The target was the FAD-binding PCMH-type domain of UDP-N-acetylenolpyruvoylglucosamine reductase from Nitratidesulfovibrio vulgaris: LGGRALAEVRVTSRDALDDLPGVLQCLGGSPLMLGCGSNILAADGELPVVVVSLDMDDAPTIVGETAEGVVVRVGAATRLPRLLGQLASWGLAGLEGLAGIPGSVGGAVAMNAGSYGCEFGTVLRSVEVFSPDFGLADVPHENIEYAYRHFGLKGCHGWFVVTGADIVLRRG

The starting design was a 69-residue minibinder: MMLIFIGHPKNGIARLRAEDPNPTEAEKEKMREVLRIFLALKGLDFEKNVLDDFGGKRPNEIIVALEPQ

In silico complex, binder last:
Amino acid sequence: LGGRALAEVRVTSRDALDDLPGVLQCLGGSPLMLGCGSNILAADGELPVVVVSLDMDDAPTIVGETAEGVVVRVGAATRLPRLLGQLASWGLAGLEGLAGIPGSVGGAVAMNAGSYGCEFGTVLRSVEVFSPDFGLADVPHENIEYAYRHFGLKGCHGWFVVTGADIVLRRG
Amino acid sequence: MMLIFIGHPKNGIARLRAEDPNPTEAEKEKMREVLRIFLALKGLDFEKNVLDDFGGKRPNEIIVALEPQ
């Protein structure tokens, strides 16, 4: 029995995000979406499953430094091994404990991926999200709600897609 | 299941690809209908905006422009 998901929508550039709401609307109403790598969003019980994924070439970049550390911006589709390798090449510490964990940055953000006292959320400064209601925006970590198998934003009741994150790491 | 790419290879393009490399005519028509609806939401005509109707490099794919033609 093949393919129970009705569709997978791959967004291949940030400019294309503006078309995502229309595509989702024509596929079956208002499914709940959480995009980051291979995320699956639950639709209403009678609606088909629509998977939203990001397939963008968003290499990690250093975007500044604060008193707390070096700020790195990374796209949600970036794979964790690639991120960790880039951080090591820059001499930036804080996420070494995630070595060996597969998946994307977006998945790690959504699941607060962690191993042995090392969690993605501990270095998270903000997430970049796209919503049909407000477009692309940065959401500071204090406005993020984590619960068991739940990633949400304070005051947001509609769907959104995680498109990136800013993390703060220490030299060394 | 169908794969929908928006923004590939560039902005202003949508591609729908069937998972089956040899989709039936019924499956192809379902994919065309998705694009008709999507283009209509943007005020665009399907017949004017279709770039490749399952006949190009990938026989399981349909490609449309998302800008007026």

The site comprised a target strand from A7 to R10 and V11, its flanking loops, and a helical stretch from D15 to L27. At the start, the binder's first strand paired with the target strand through backbone hydrogen bonds, while its first helix lay against the helical stretch. All structures and outcomes described here were computed, not measured.

## Design 1: L66→V

L66→V, in a loop near the binder's C terminus, was predicted to be deleterious. The leucine had only grazed target D19, and the valine variant could not be placed reliably on the target. So marginal a contact did not explain the loss.

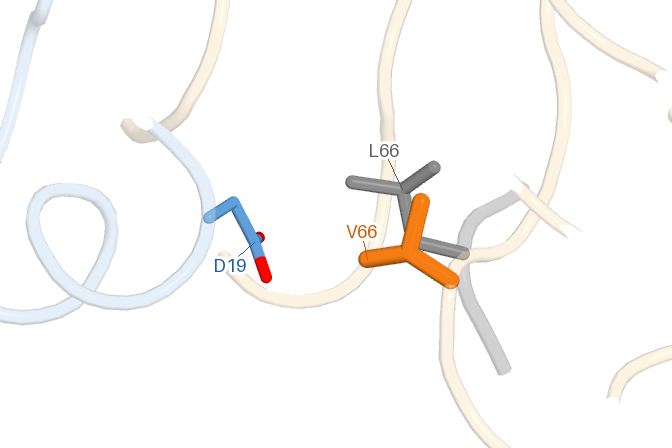
L66→V near target D19, with the old side chain in gray, the new one in orange and the target in blue. The close-ups each come from a single predicted structure, whose polar contacts are dashed; the text follows the consensus of the predictions, so the two can differ.

## Design 2: H8→D

With H8→D, the modelled interface deteriorated. On the binder's first strand, H8 had rested against target T12 and made a backbone hydrogen bond to it. The aspartate variant had no dependable pose, perhaps because this arrangement relied on the histidine's packing.

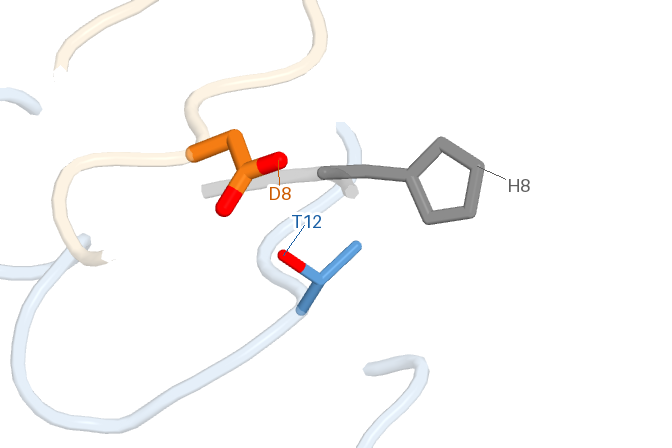
H8→D beside target T12.

## Design 3: G7→H/V34→F

G7→H/V34→F was far inferior by the score. Binder G7 had made a backbone hydrogen bond to target T12, while V34, on the helix, had brushed target C26 and L27. Added bulk may have disturbed the fit, but with two changes and no trustworthy pose, the cause remained unresolved.

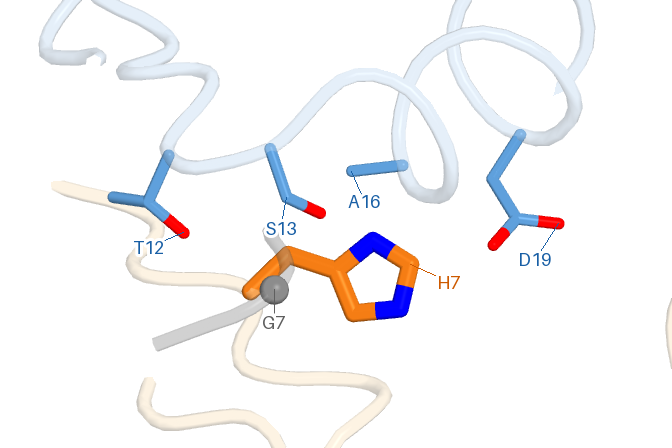
G7→H among target T12, S13, A16 and D19.

## Design 4: M2→F/I6→T

M2→F/I6→T was predicted to be deleterious, and the binder's placement became uncertain. M2 had paired with the backbone of target E8. I6 had paired with target R10 and T12 while nestling against V11, A16, D19 and L20. Polar threonine plausibly suited that largely hydrophobic patch less well, although its effect was not isolated.

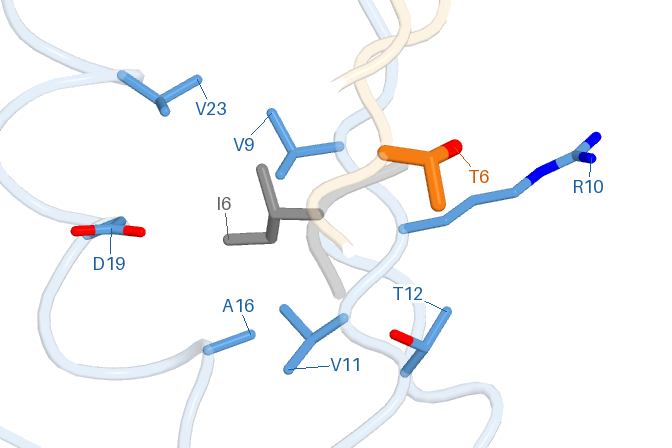
I6→T with target V9 through T12, A16, D19 and V23.

## Design 5: L3→F

L3→F was predicted to be neutral, so the starting design remained the baseline. Both side chains lay against target E8 from the binder's strand. The larger ring brought no evident advantage, and binder M1 lost its contact with target A7 at no apparent cost.

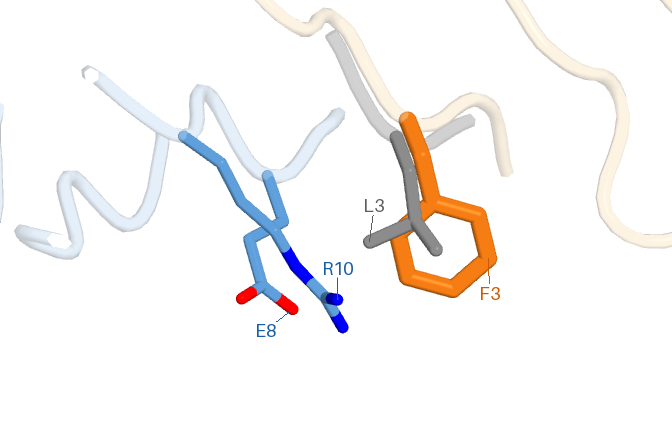
L3→F beside target E8 and R10.

## Design 6: L3→F/I6→V

Under L3→F/I6→V, the modelled interface deteriorated sharply, leaving no reliable pose. Because L3→F alone had been neutral, suspicion fell on I6→V. Valine is one carbon smaller than isoleucine and may have underfilled the patch around target V11, A16 and L20.

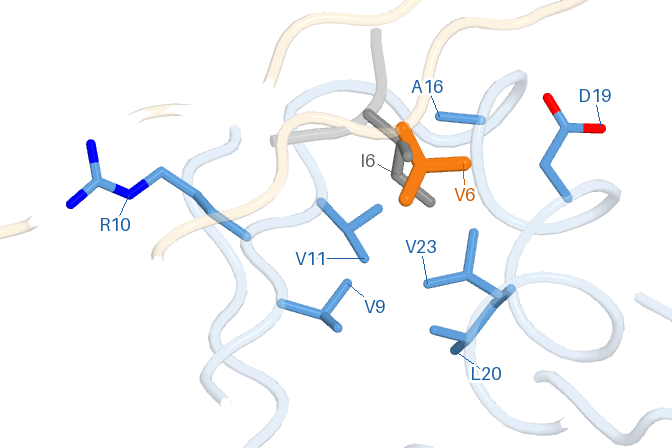
I6→V amid target residues including V11, A16, D19 and L20.

## Design 7: I4→V/I6→A

I4→V/I6→A was predicted to be strongly deleterious. Binder I4 had packed against target V9, V23 and L27, next to the patch covered by I6. Trimming both strand residues probably removed too much hydrophobic surface, though no convincing pose emerged to confirm this.

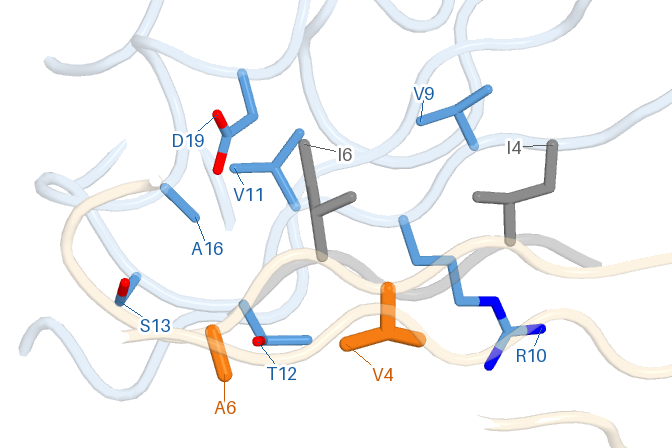
I4→V/I6→A laid onto the earlier pose, with target V9 through S13, A16 and D19.

## Design 8: L3→V

L3→V left the modelled interface about as good as before and was not kept. Valine retained the contact with target E8 and also reached R10. Position 3 thus seemed tolerant of hydrophobic side chains of quite different sizes.

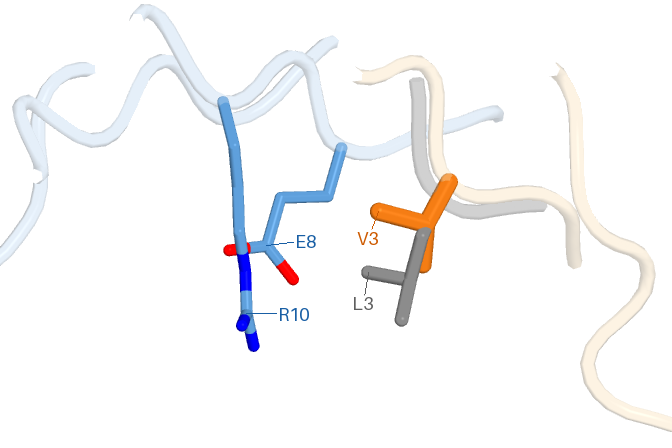
L3→V next to target E8 and R10.

## Design 9: I37→R

With I37→R, the modelled interface improved greatly, and this design became the baseline. On the binder's helix, isoleucine had simply leaned on target C26. Arginine kept that packing and added a hydrogen bond to the C26 backbone. Its long, positively charged side chain probably suited the end of the target helix, where backbone carbonyls tend to be exposed. Elsewhere, binder E19 gained a salt bridge with target R4, and binder L41 reached C26.

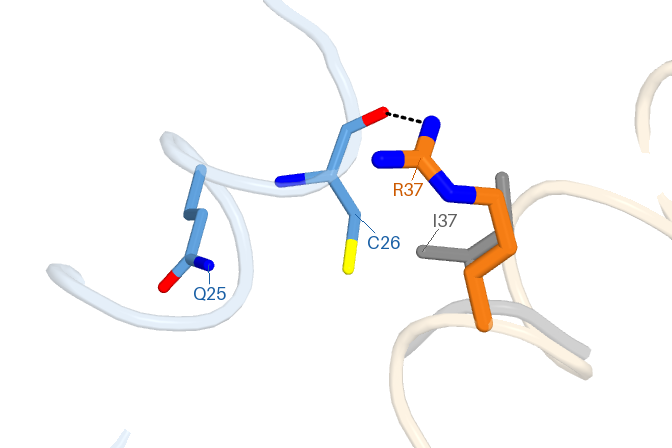
I37→R beside target Q25 and C26.

## Design 10: M2→F/H8→D

M2→F/H8→D was superior by the score, and both changes joined R37 in the baseline. F2 exchanged methionine's backbone pairing with target E8 for packing along target A5, L6, A7 and E8. D8 gave up histidine's hold on target T12 and found no steady partner.

The pose also shifted, apparently sliding the binder's strand by one residue. L3 and F5 now paired with target E8, while I4 and I6 lay against target R10. Each change had appeared earlier in an inferior design, so the benefit may have depended on their combination, on R37, or on both.

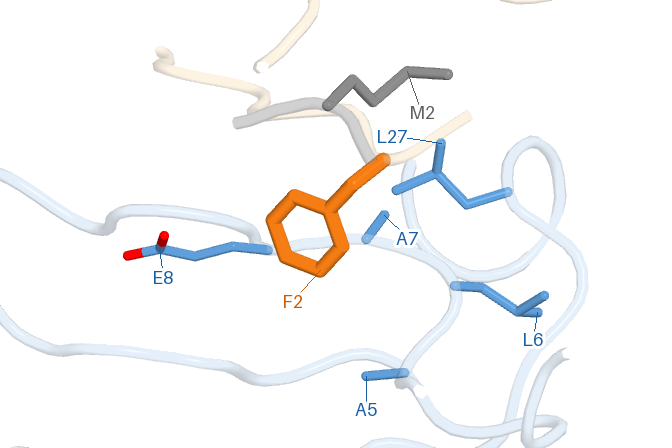
M2→F with target A5 through E8 and L27.

## Design 11: I6→Y/R37→Y

I6→Y/R37→Y was predicted to be highly deleterious, and no pose could be assigned with confidence. I6 had touched target R10, and R37 had hydrogen-bonded to the backbone of target C26. Losing that bond was a plausible cause, but a bulky ring on the strand could also have contributed.

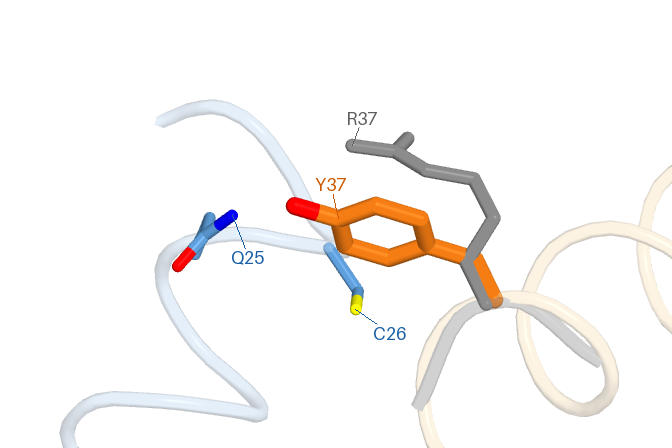
R37→Y laid onto the earlier pose, near target Q25 and C26.

## Design 12: I6→R

I6→R was inferior to the baseline by the score. Isoleucine had packed against target R10, whereas arginine touched target T12 and brought its positive charge close to R10. Repulsion likely outweighed the new contact.

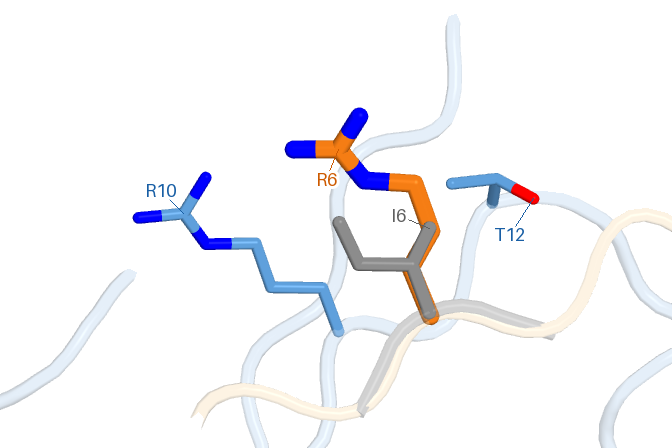
I6→R beside target R10 and T12.

## Design 13: G7→L

G7→L was predicted to be beneficial and was carried into the baseline. Glycine had offered only a backbone hydrogen bond to target T12. Leucine kept it, paired with the backbones of target R10 and T12, and packed against A16, D19 and V23. In the shifted strand, it appeared to take over the role I6 had originally played. Binder K42 also gained packing against target D19.

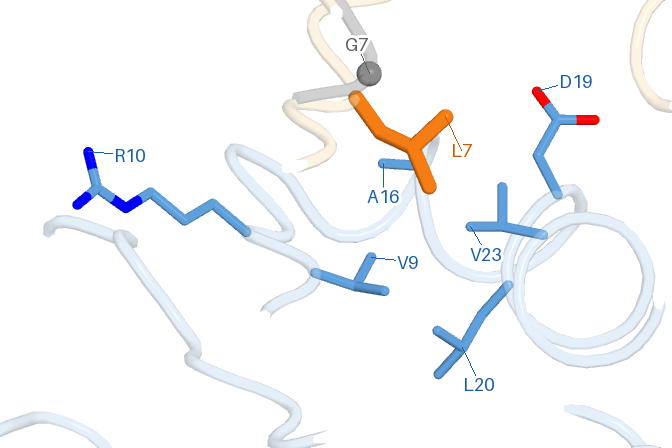
G7→L among target V9, R10, A16, D19, L20 and V23.

## Design 14: F38→K

After F38→K, on the binder's helix, the modelled interface deteriorated greatly. Lysine still touched target D19 and V23 and even formed a salt bridge with D19. However, binder L7 traded target A16 for V9, and binder K42 lost its packing against D19. A new charge pair was apparently a poor substitute for an aromatic ring covering V23.

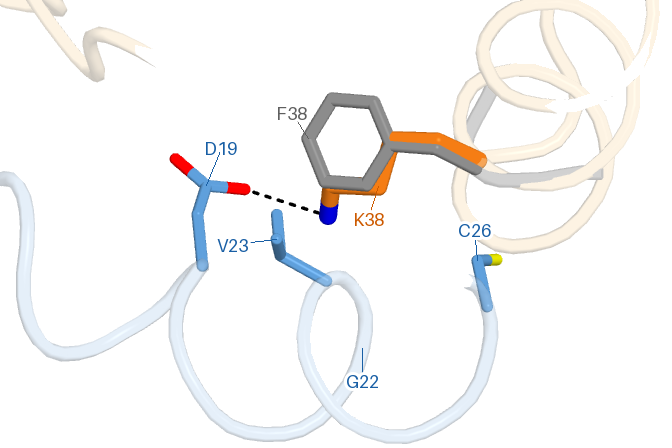
F38→K facing target D19, G22, V23 and C26.

## Design 15: L3→M/F5→Y

L3→M/F5→Y was inferior by the score. Both strand positions kept their backbone pairing, and tyrosine, like phenylalanine, lay against target V9 and V23. The contacts of binder L7 and K42 altered as in design 14. A hydroxyl may have been unwelcome on this hydrophobic surface, but neither change was tested alone.

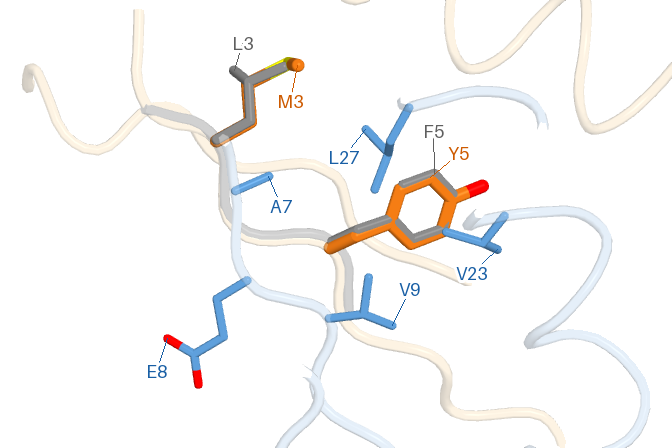
L3→M/F5→Y with target A7, E8, V9, V23 and L27.

## Design 16: K42→N

K42→N was predicted to be neutral, and the baseline kept its lysine. From the binder's helix, K42 had packed against target D19 and formed a salt bridge with it, whereas asparagine scarcely reached it. That charge pair therefore seemed to contribute little.

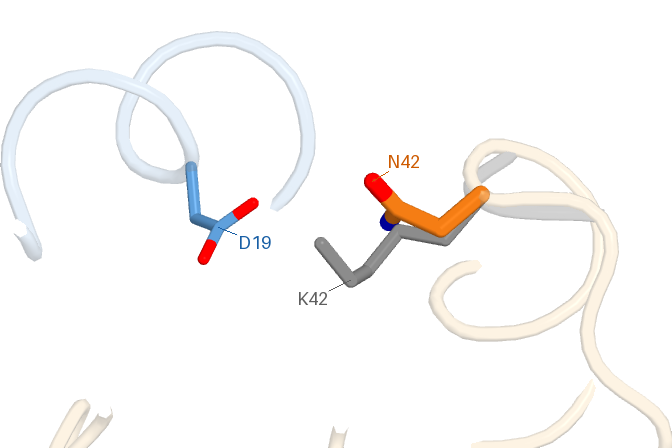
K42→N near target D19.

## Design 17: D8→Y/P9→L

D8→Y/P9→L was far inferior by the score. D8 had only skimmed target T12, whereas tyrosine packed against target R10 and hydrogen-bonded to it. In the adjoining binder loop, P9 had touched target D15 and A16. Leucine instead paired with target R10 and T12 and contacted V9, V11, D19, L20 and V23.

Binder F5, V34 and L41 gained contacts too, but F2 lost target A5, A7 and E8. L9 may have competed for L7's place and pulled the strand's other end loose, so new contacts alone were a poor guide to the outcome.

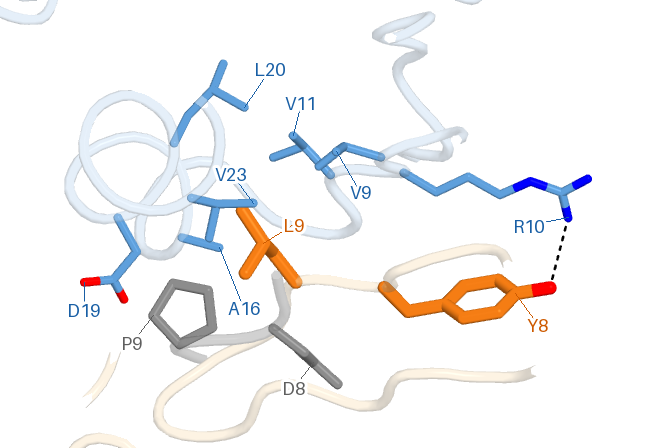
D8→Y/P9→L with the old binder laid onto the new pose, showing target V9 through V11, A16, D19, L20 and V23.

## Design 18: I4→L

I4→L was about level with the baseline by the score and was not adopted. Leucine kept this strand position's contact with target R10 and added E8. Binder L7 reached target V9, and binder R17 no longer sat near the like charge of R10, yet these adjustments brought no clear benefit.

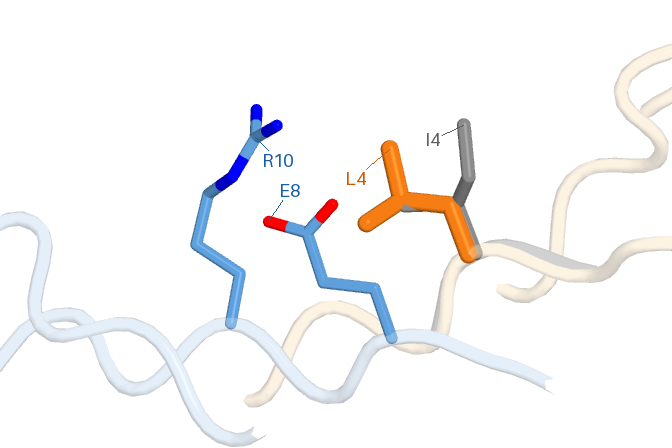
I4→L beside target E8 and R10.

## What the predictions favored

The best design overall was design 13, which carried M2→F/G7→L/H8→D/I37→R: MFLIFILDPKNGIARLRAEDPNPTEAEKEKMREVLRRFLALKGLDFEKNVLDDFGGKRPNEIIVALEPQ

It was far superior to the start by the score, and its interface was modelled with confidence.

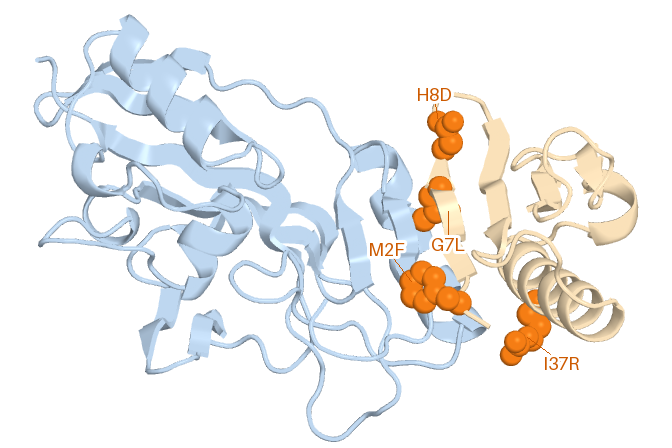
The final complex, with the target in pale blue, the binder in pale orange and side chains that differ from the start as orange spheres.

The predictions favored a binder strand whose backbone paired with target E8, R10 and T12 through positions 3, 5 and 7. Hydrophobic side chains completed the fit, with phenylalanine at 5 against target V9 and V23 and leucine at 7 against A16, D19 and V23. Phenylalanine at 2, introduced together with aspartate at 8, covered target A5 through E8. On the binder's helix, the preferred residues were arginine at 37, hydrogen-bonding to the backbone of target C26, and phenylalanine at 38, lying over target D19 and V23.

Binder positions 3 and 4 tolerated the single hydrophobic swaps tried, and the salt bridge from 42 appeared dispensable. The predictions argued against shrinking the hydrophobic side chains between the target's strand and helix or making them more polar, against lysine at 38, and against a positive charge at 6 beside target R10. They also disfavored gaining contacts around binder positions 8 and 9 at the expense of those made by F2.